Reading the interface between a nanobody and a PIN domain protein

The target is a PIN domain-containing protein from Alphaproteobacteria. Its binding site is mostly helical, with adjoining loops and a short stretch of strand. All structures and binding effects here come from computation rather than laboratory measurement.

Target sequence: MRHLLLDTHAWAWSMTADIRLSATAIAAIEQAETVSISAISLFEIGQKVRFGKWPEMAPFLDQLIPLAKEQGGRLLEVSLETSLLAATLAWDHRDPFDRIIAATAITRGLQLISTDSGFAALAVMQKWPGLVW

The starting binder, a 121-residue nanobody: EVQLVESGGGLVQPGGSLRLSCAASGSISRIFRMAWYRQAPGKGRELVAGITGGGLIIYADSVKGRFTISRDNAKNTLYLQMNSLRPEDTAVYYCAFLLLGSSGRPTYPYWGQGTLVTVSS

Predicted complex (target, then binder):
């Protein structure tokens, strides 16, 4: 049984029926025992909408928390351990949202749903639970 | 298997009203979200309004105060009341149902064929 973490775009696409969410990702989500979403994804969506970088998500912004719950998602806070791991990961990737997502996957033992191939580099780490797309 | 059929589109003058219906048939599992999308010529498909199984309602900013989404769960029918119509509301309107699978998680969306709304003098 799989325990999944959605990255921000995968979560947004699951809420909006976006065709960019791959068939493999959809099947994994349907079959998973748990599906989790990080609090950092709420922040990322809100920031990108505020900056005009993600206008398609503006209508959803006020409703992100109840939408996640109605999808059957588990909303995760960012722990102190996760915050520190995100800052110190030996991974040449500078996006702080992605670093927190990766650290969450590691500290919680969750396989990550993401189209971003940059996460594939983490497969060399012993605690990396895996990337699904 | 689910089939969605939209109806209620047509030609209307600016300031007029239309009511769209979307009838769903087939093996309908638990509904996560029902929504209306629209696509104007040369543009991408955009959200107009959505309503979840729990009653949570979302509107695009461009239609707030003018459009009202509603549903009849007994008939598996979705409605869109469109008032104060403007030429920029001209589009093909599509119904989409997002269902929950046996795990309680979203599945592939189902889409209707669309109904044309033209707002023109």
């Amino acid at each position: 049984m799989r325990h999944l973490l959605l990255d921000t775009h995968a979560w947004a696409w699951s809420m909006t029926a976006d065709i960019r969410l791959s068939a493999t990702a959809i099947a994994a989500i349907e079959q998973a025992e748990t599906v989790s979403i990080s609090a950092i994804s709420l922040f990322e969506i809100g920031q990108k909408v505020r900056f005009g970088k993600w206008p398609e998500m503006a209508p959803f912004l006020d409703q992100l928390i109840p939408l996640a719950k109605e999808q059957g998602g588990r909303l995760l806070e960012v722990s102190l351990e996760t915050s520190l791991l995100a800052a110190t990961l030996a991974w040449d990737h500078r996006d702080p949202f992605d670093r927190i997502i990766a650290a969450t996957a590691i500290t919680r033992g969750l396989q990550l749903i993401s189209t971003d191939s940059g996460f594939a580099a983490l497969a060399v780490m012993q605690k990396w639970p895996g990337l699904v797309w | 298997e689910v089939q969605l059929v939209e109806s209620g589109g047509g030609l209307v003058q600016p300031g007029g009203s239309l009511r769209l219906s979307c009838a769903a048939s087939g093996s309908i599992s638990r509904i996560f979200r029902m929504a209306w999308y629209r696509q104007a010529p040369g543009k991408g498909r955009e959200l107009v309004a959505g309503i979840t199984g729990g009653g949570l309602i979302i509107y695009a900013d461009s239609v707030k105060g003018r459009f009202t989404i509603s549903r009849d769960n007994a008939k598996n029918t979705l409605y869109l009341q469109m008032n104060s119509l403007r030429p920029e509301d001209t589009a093909v309107y599509y119904c989409a149902f997002l269902l929950l699978g046996s795990s309680g998680r979203p599945t592939y969306p189902y889409w209707g064929q669309g109904t044309l709304v033209t707002v023109s003098s």

Numbering runs sequentially along each chain, without an antibody scheme. The binder's CDR3 lies along target residues I26 to V35 and also reaches A17 and Q71, while CDR1, CDR2 and some framework residues meet M15, T16 and the stretch from P59 to Q71. Edits are always in the binder. Each mutant is made from and compared with the baseline, the best design so far.

Could T52P strengthen binding to the target? Result: No, it is predicted to weaken binding greatly. T52, in CDR2, hydrogen bonds to the target's E70, and the mutant has no reliable binding pose. Proline lacks the hydroxyl and restricts the backbone, either of which could matter.

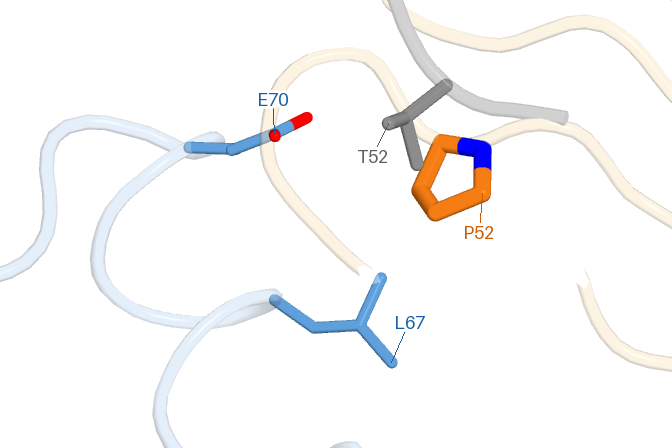
T52P laid onto the earlier design's pose near target L67 and E70, with the old side chain gray, the new one orange and target residues blue. Each close-up shows one of several predicted models, with close polar atoms joined by dashes; only those that persist from model to model count as bonds in the text.

What's the predicted effect of F32L/R105T on binding? Result: Negative, and strongly so. F32, in CDR1, rests against target E70 and Q71. R105, in CDR3, lies on target I29 and V35 and hydrogen bonds to the backbone of E33. With both shortened, the model cannot place the binder with confidence. Lost reach is a plausible cause, but neither edit can be blamed alone.

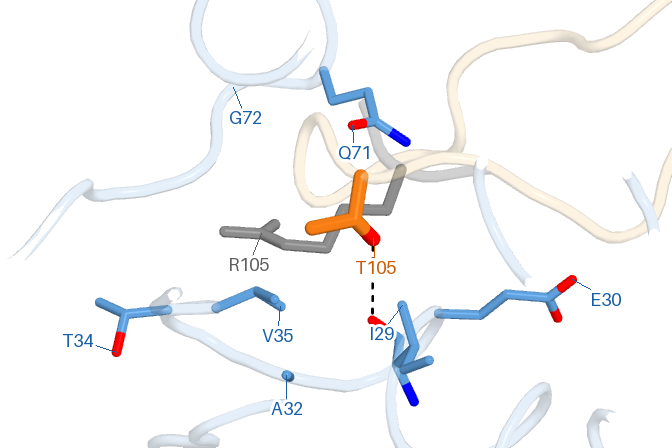
R105T with target residues including I29, E30, V35 and Q71.

Say what S103D does to the interaction with the target. Result: It loosens the modelled interaction. S103, in CDR3, hydrogen bonds to the backbone of target E30, whereas the mutant's placement is uncertain. Aspartate cannot donate that bond, and its negative charge probably sits poorly near target E30 and E33.

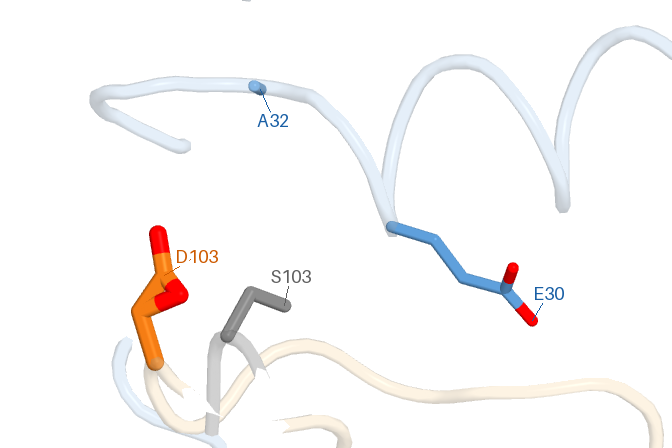
S103D beside target E30 and A32.

Would you expect T52I to loosen the binder's hold? Result: Yes, the predicted hold is much looser. Isoleucine keeps threonine's branched shape but is larger and has no hydroxyl to offer target E70. No dependable pose emerges. Since isoleucine lacks proline's ring, this suggests that the side chain's size or polarity matters in itself.

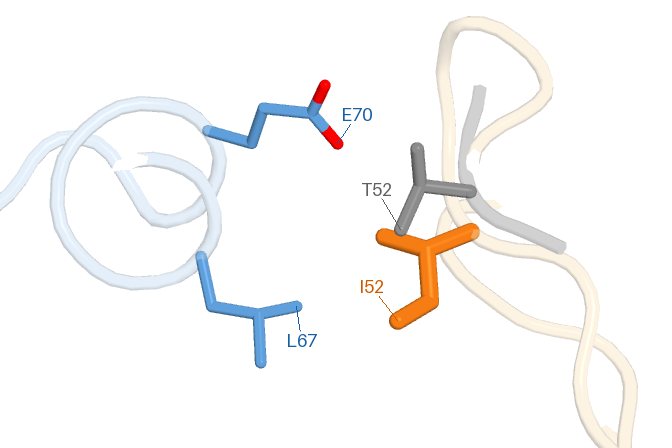
T52I beside target L67 and E70.

How is binding affected by T52R? Result: Negatively, by a wide margin in the prediction. Arginine could in principle replace threonine's hydrogen bond with a salt bridge to target E70, yet the binder finds no convincing pose. Taken together, the edits at position 52 suggest a tight space suited to a small polar residue.

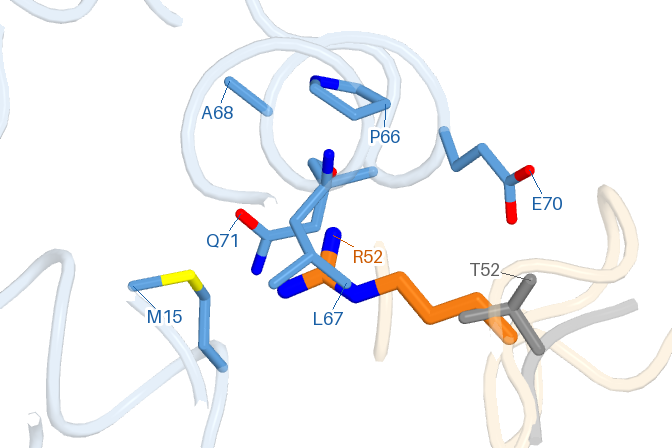
T52R laid onto the earlier design's pose among target residues including M15, L67, E70 and Q71.

Tell me whether the Y108F mutant gains or loses affinity. Result: It gains a great deal of predicted affinity. In CDR3, Y108 lies against target I26, and F108 covers both I26 and A23. Removing the hydroxyl probably lets the ring settle better on this nonpolar helical patch. Elsewhere, binder I58 picks up target Q63, L98 picks up M15 and R105 picks up E30. This mutant becomes the baseline.

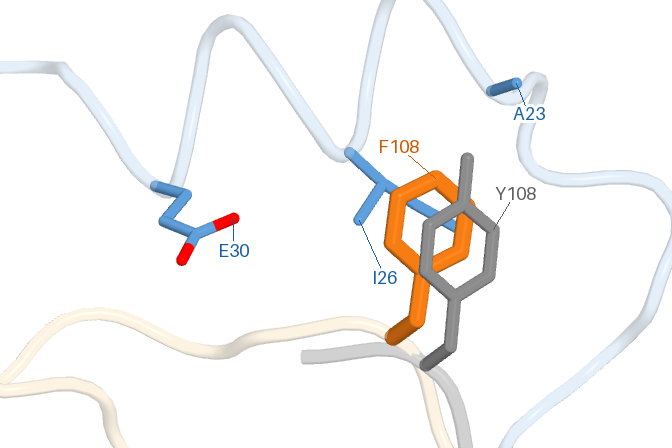
Y108F beside target A23, I26 and E30.

Could G54S/S103R boost binding? Result: Yes, binding is predicted to improve. In CDR2, S54 keeps glycine's backbone hydrogen bond to target E70 and adds another through its hydroxyl. R103 trades serine's bond to the target's E30 backbone for contact with Q31 and a salt bridge to E33. Binder G53 also gains a backbone bond to E70, and L100 meets target Q71. Both edits suit an acidic surface, though their shares of the gain cannot be separated. Both join Y108F in the baseline.

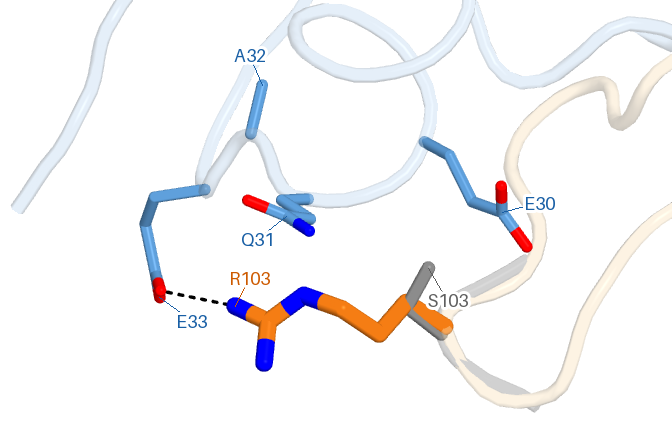
S103R beside target E30, Q31, A32 and E33.

What's the computed effect of L56N/T107D? Result: Negative, by a large amount. L56, in CDR2, covers target Q63, P66 and L67, while T107, in CDR3, sits against target E30. The mutant cannot be positioned reliably. Asparagine puts a polar group on a largely nonpolar patch, and aspartate brings like charges together, so either or both could be responsible.

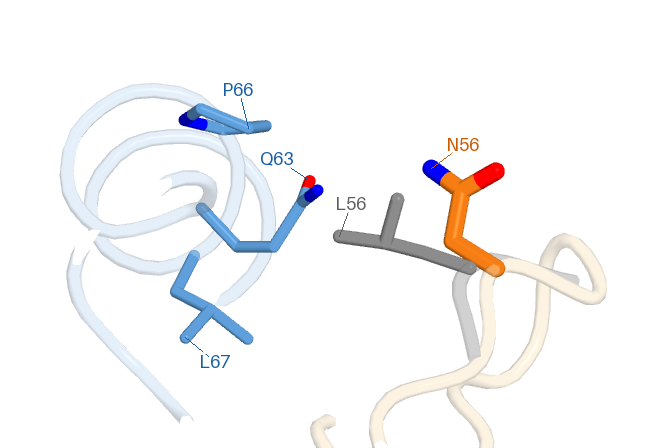
L56N laid onto the earlier design's pose near target Q63, P66 and L67.

Say what R103W/R105W does to the interaction. Result: It is predicted to loosen it considerably. W103 touches target Q31 and A32 but gives up the salt bridge to E33. W105 keeps target I29 and V35 and reaches L6, I37, Q71 and G73, but loses E30 and the bond to the E33 backbone. Meanwhile binder F32 comes away from target M15 and L67, and L47 from P59. The broader contact of the rings apparently fails to repay the lost charges and the disturbance elsewhere, though neither edit is tested alone.

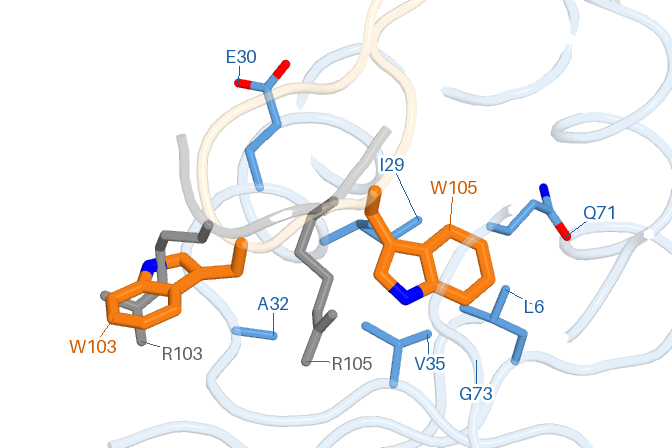
R103W/R105W among target residues including L6, I29, A32, V35 and Q71.

Would you expect L100D to loosen the hold on the target? Result: Yes, the modelled hold loosens. L100, in CDR3, leans on target Q71, while D100 makes no lasting contact. Binder L98 also loses target M15, R103 loses Q31 and F108 loses A23. A short acidic side chain near target E70 may unsettle the loop as a whole.

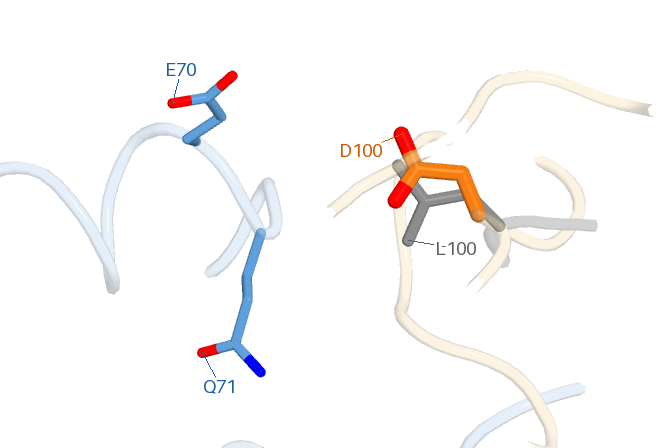
L100D near target E70 and Q71.

How is binding affected by T107Y? Result: Negatively, with a large predicted drop. Threonine sits against target E30, but the bigger tyrosine only grazes it. Binder L98 slips off target M15, and F108 off A23. The ring may shift CDR3 and disturb its neighbor F108, although these modest contact changes do not fully explain so large a loss.

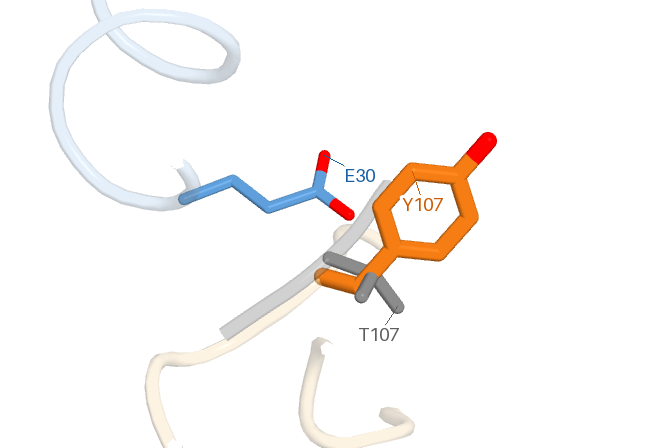
T107Y beside target E30.

Tell me whether I31Y/R33L gains or loses affinity. Result: It loses predicted affinity. Both edits are in CDR1, where position 31 makes no stable target contact before or after. R33 hydrogen bonds to the backbone of target M15 and lies on F60, whereas L33 only brushes them. Binder Y37 loses its bond to the target's T16 backbone, I58 loses P59 and L98 loses M15. These losses could contribute, but an indirect effect of Y31 on the loop cannot be excluded.

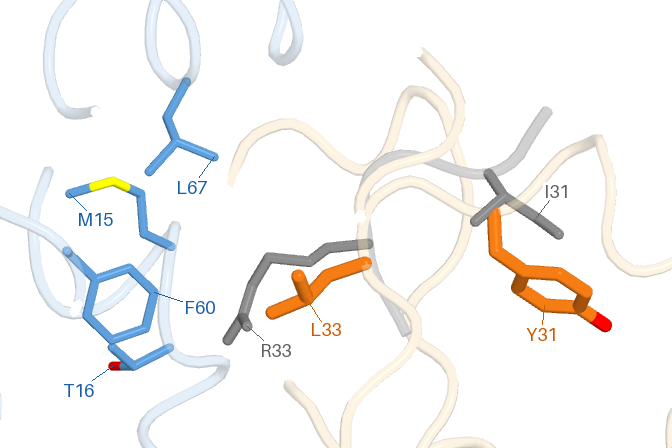
I31Y/R33L with target M15, T16, F60 and L67.

Could R33M improve binding? Result: Yes, it likely does, according to the prediction. Methionine gives up arginine's bond to the target's M15 backbone and only lightly touches F60 and L67. Again binder Y37 loses target T16 and I58 loses P59, so those contacts appear dispensable and are unlikely to explain the previous mutant on their own. The contacts do not account for the gain. Perhaps a flexible, uncharged chain suits these nonpolar surroundings better than arginine, while branched leucine fits poorly or is held back by Y31. R33M joins the baseline.

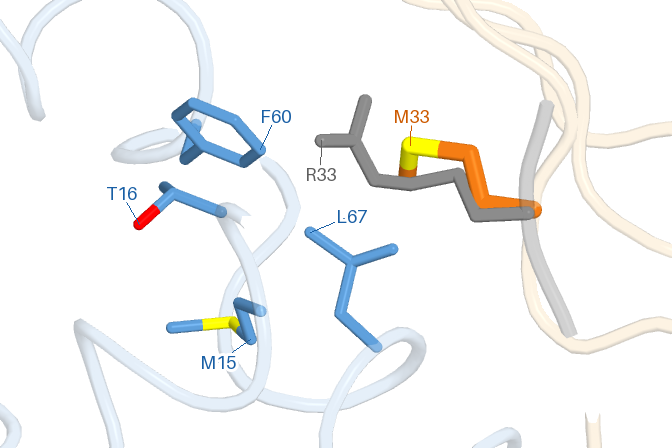
R33M near target M15, T16, F60 and L67.

What's the predicted effect of S54K? Result: Neutral. Lysine keeps the backbone hydrogen bond to target E70 and lies against that residue in place of serine's side-chain bond, without forming a salt bridge. The backbone bond, shared by glycine, serine and lysine, may matter more than the side chain. The baseline keeps S54.

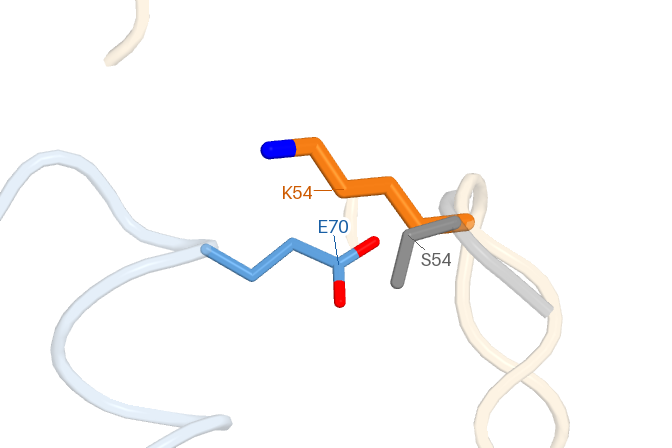
S54K beside target E70.

Say what P106I does to the interaction. Result: Nothing notable; the modelled interaction holds. P106, in CDR3, touches target I29 and Q71, and isoleucine keeps both while adding S14. The added contact may offset the loss of proline's rigidity, or simply count for little. The baseline keeps P106.

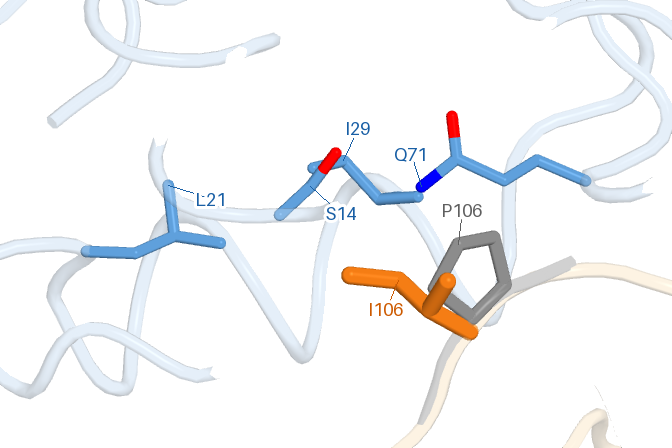
P106I among target S14, L21, I29 and Q71.

The best design overall is R33M/G54S/S103R/Y108F, which has a confidently modelled interface and is predicted to bind far better than the start.

Its sequence: EVQLVESGGGLVQPGGSLRLSCAASGSISRIFMMAWYRQAPGKGRELVAGITGSGLIIYADSVKGRFTISRDNAKNTLYLQMNSLRPEDTAVYYCAFLLLGSRGRPTFPYWGQGTLVTVSS

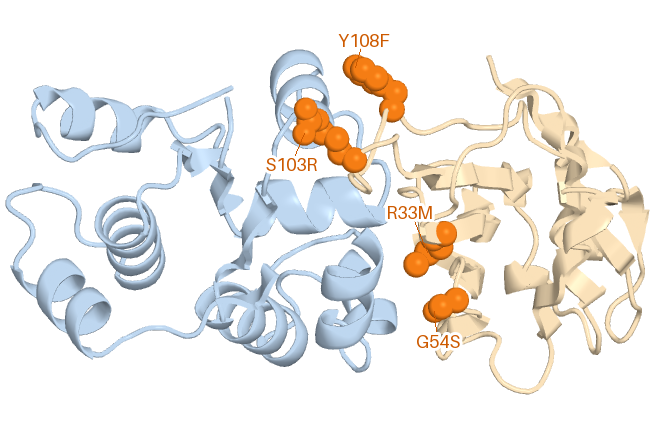
The whole final complex, with the target pale blue, the binder pale orange and the side chains that differ from the start as orange spheres.

The predictions favor a binder that covers this target's nonpolar patches and offers hydrogen bond donors to its acidic ones. The clearest gain from a single edit comes from phenylalanine at binder position 108, against target A23 and I26. Around target E70, they favor a small threonine at 52, which in the final model rests against the glutamate without its original hydrogen bond, and backbone bonds from 53 and 54. Serine and lysine serve about equally at 54.

Along target I29 to V35, the favored design has arginines at 103 and 105, with R103 finally bonding to the Q31 backbone in place of its salt bridge, and a compact threonine at 107. Binder F32, L47, L56 and I58 cover the target's P59 to Q71 stretch, L100 meets Q71, and L98, P109 and W111 gather at A17, though most of these are not tested singly. Methionine is preferred to arginine at 33, and 106 accepts proline or isoleucine.

The predictions argue against proline, isoleucine or arginine at 52, aspartate at 100 or 103, tyrosine at 107, and the pairs F32L/R105T, L56N/T107D, R103W/R105W and I31Y/R33L. On this target, they appear to reward a side chain's fit and charge more than the extra surface it touches.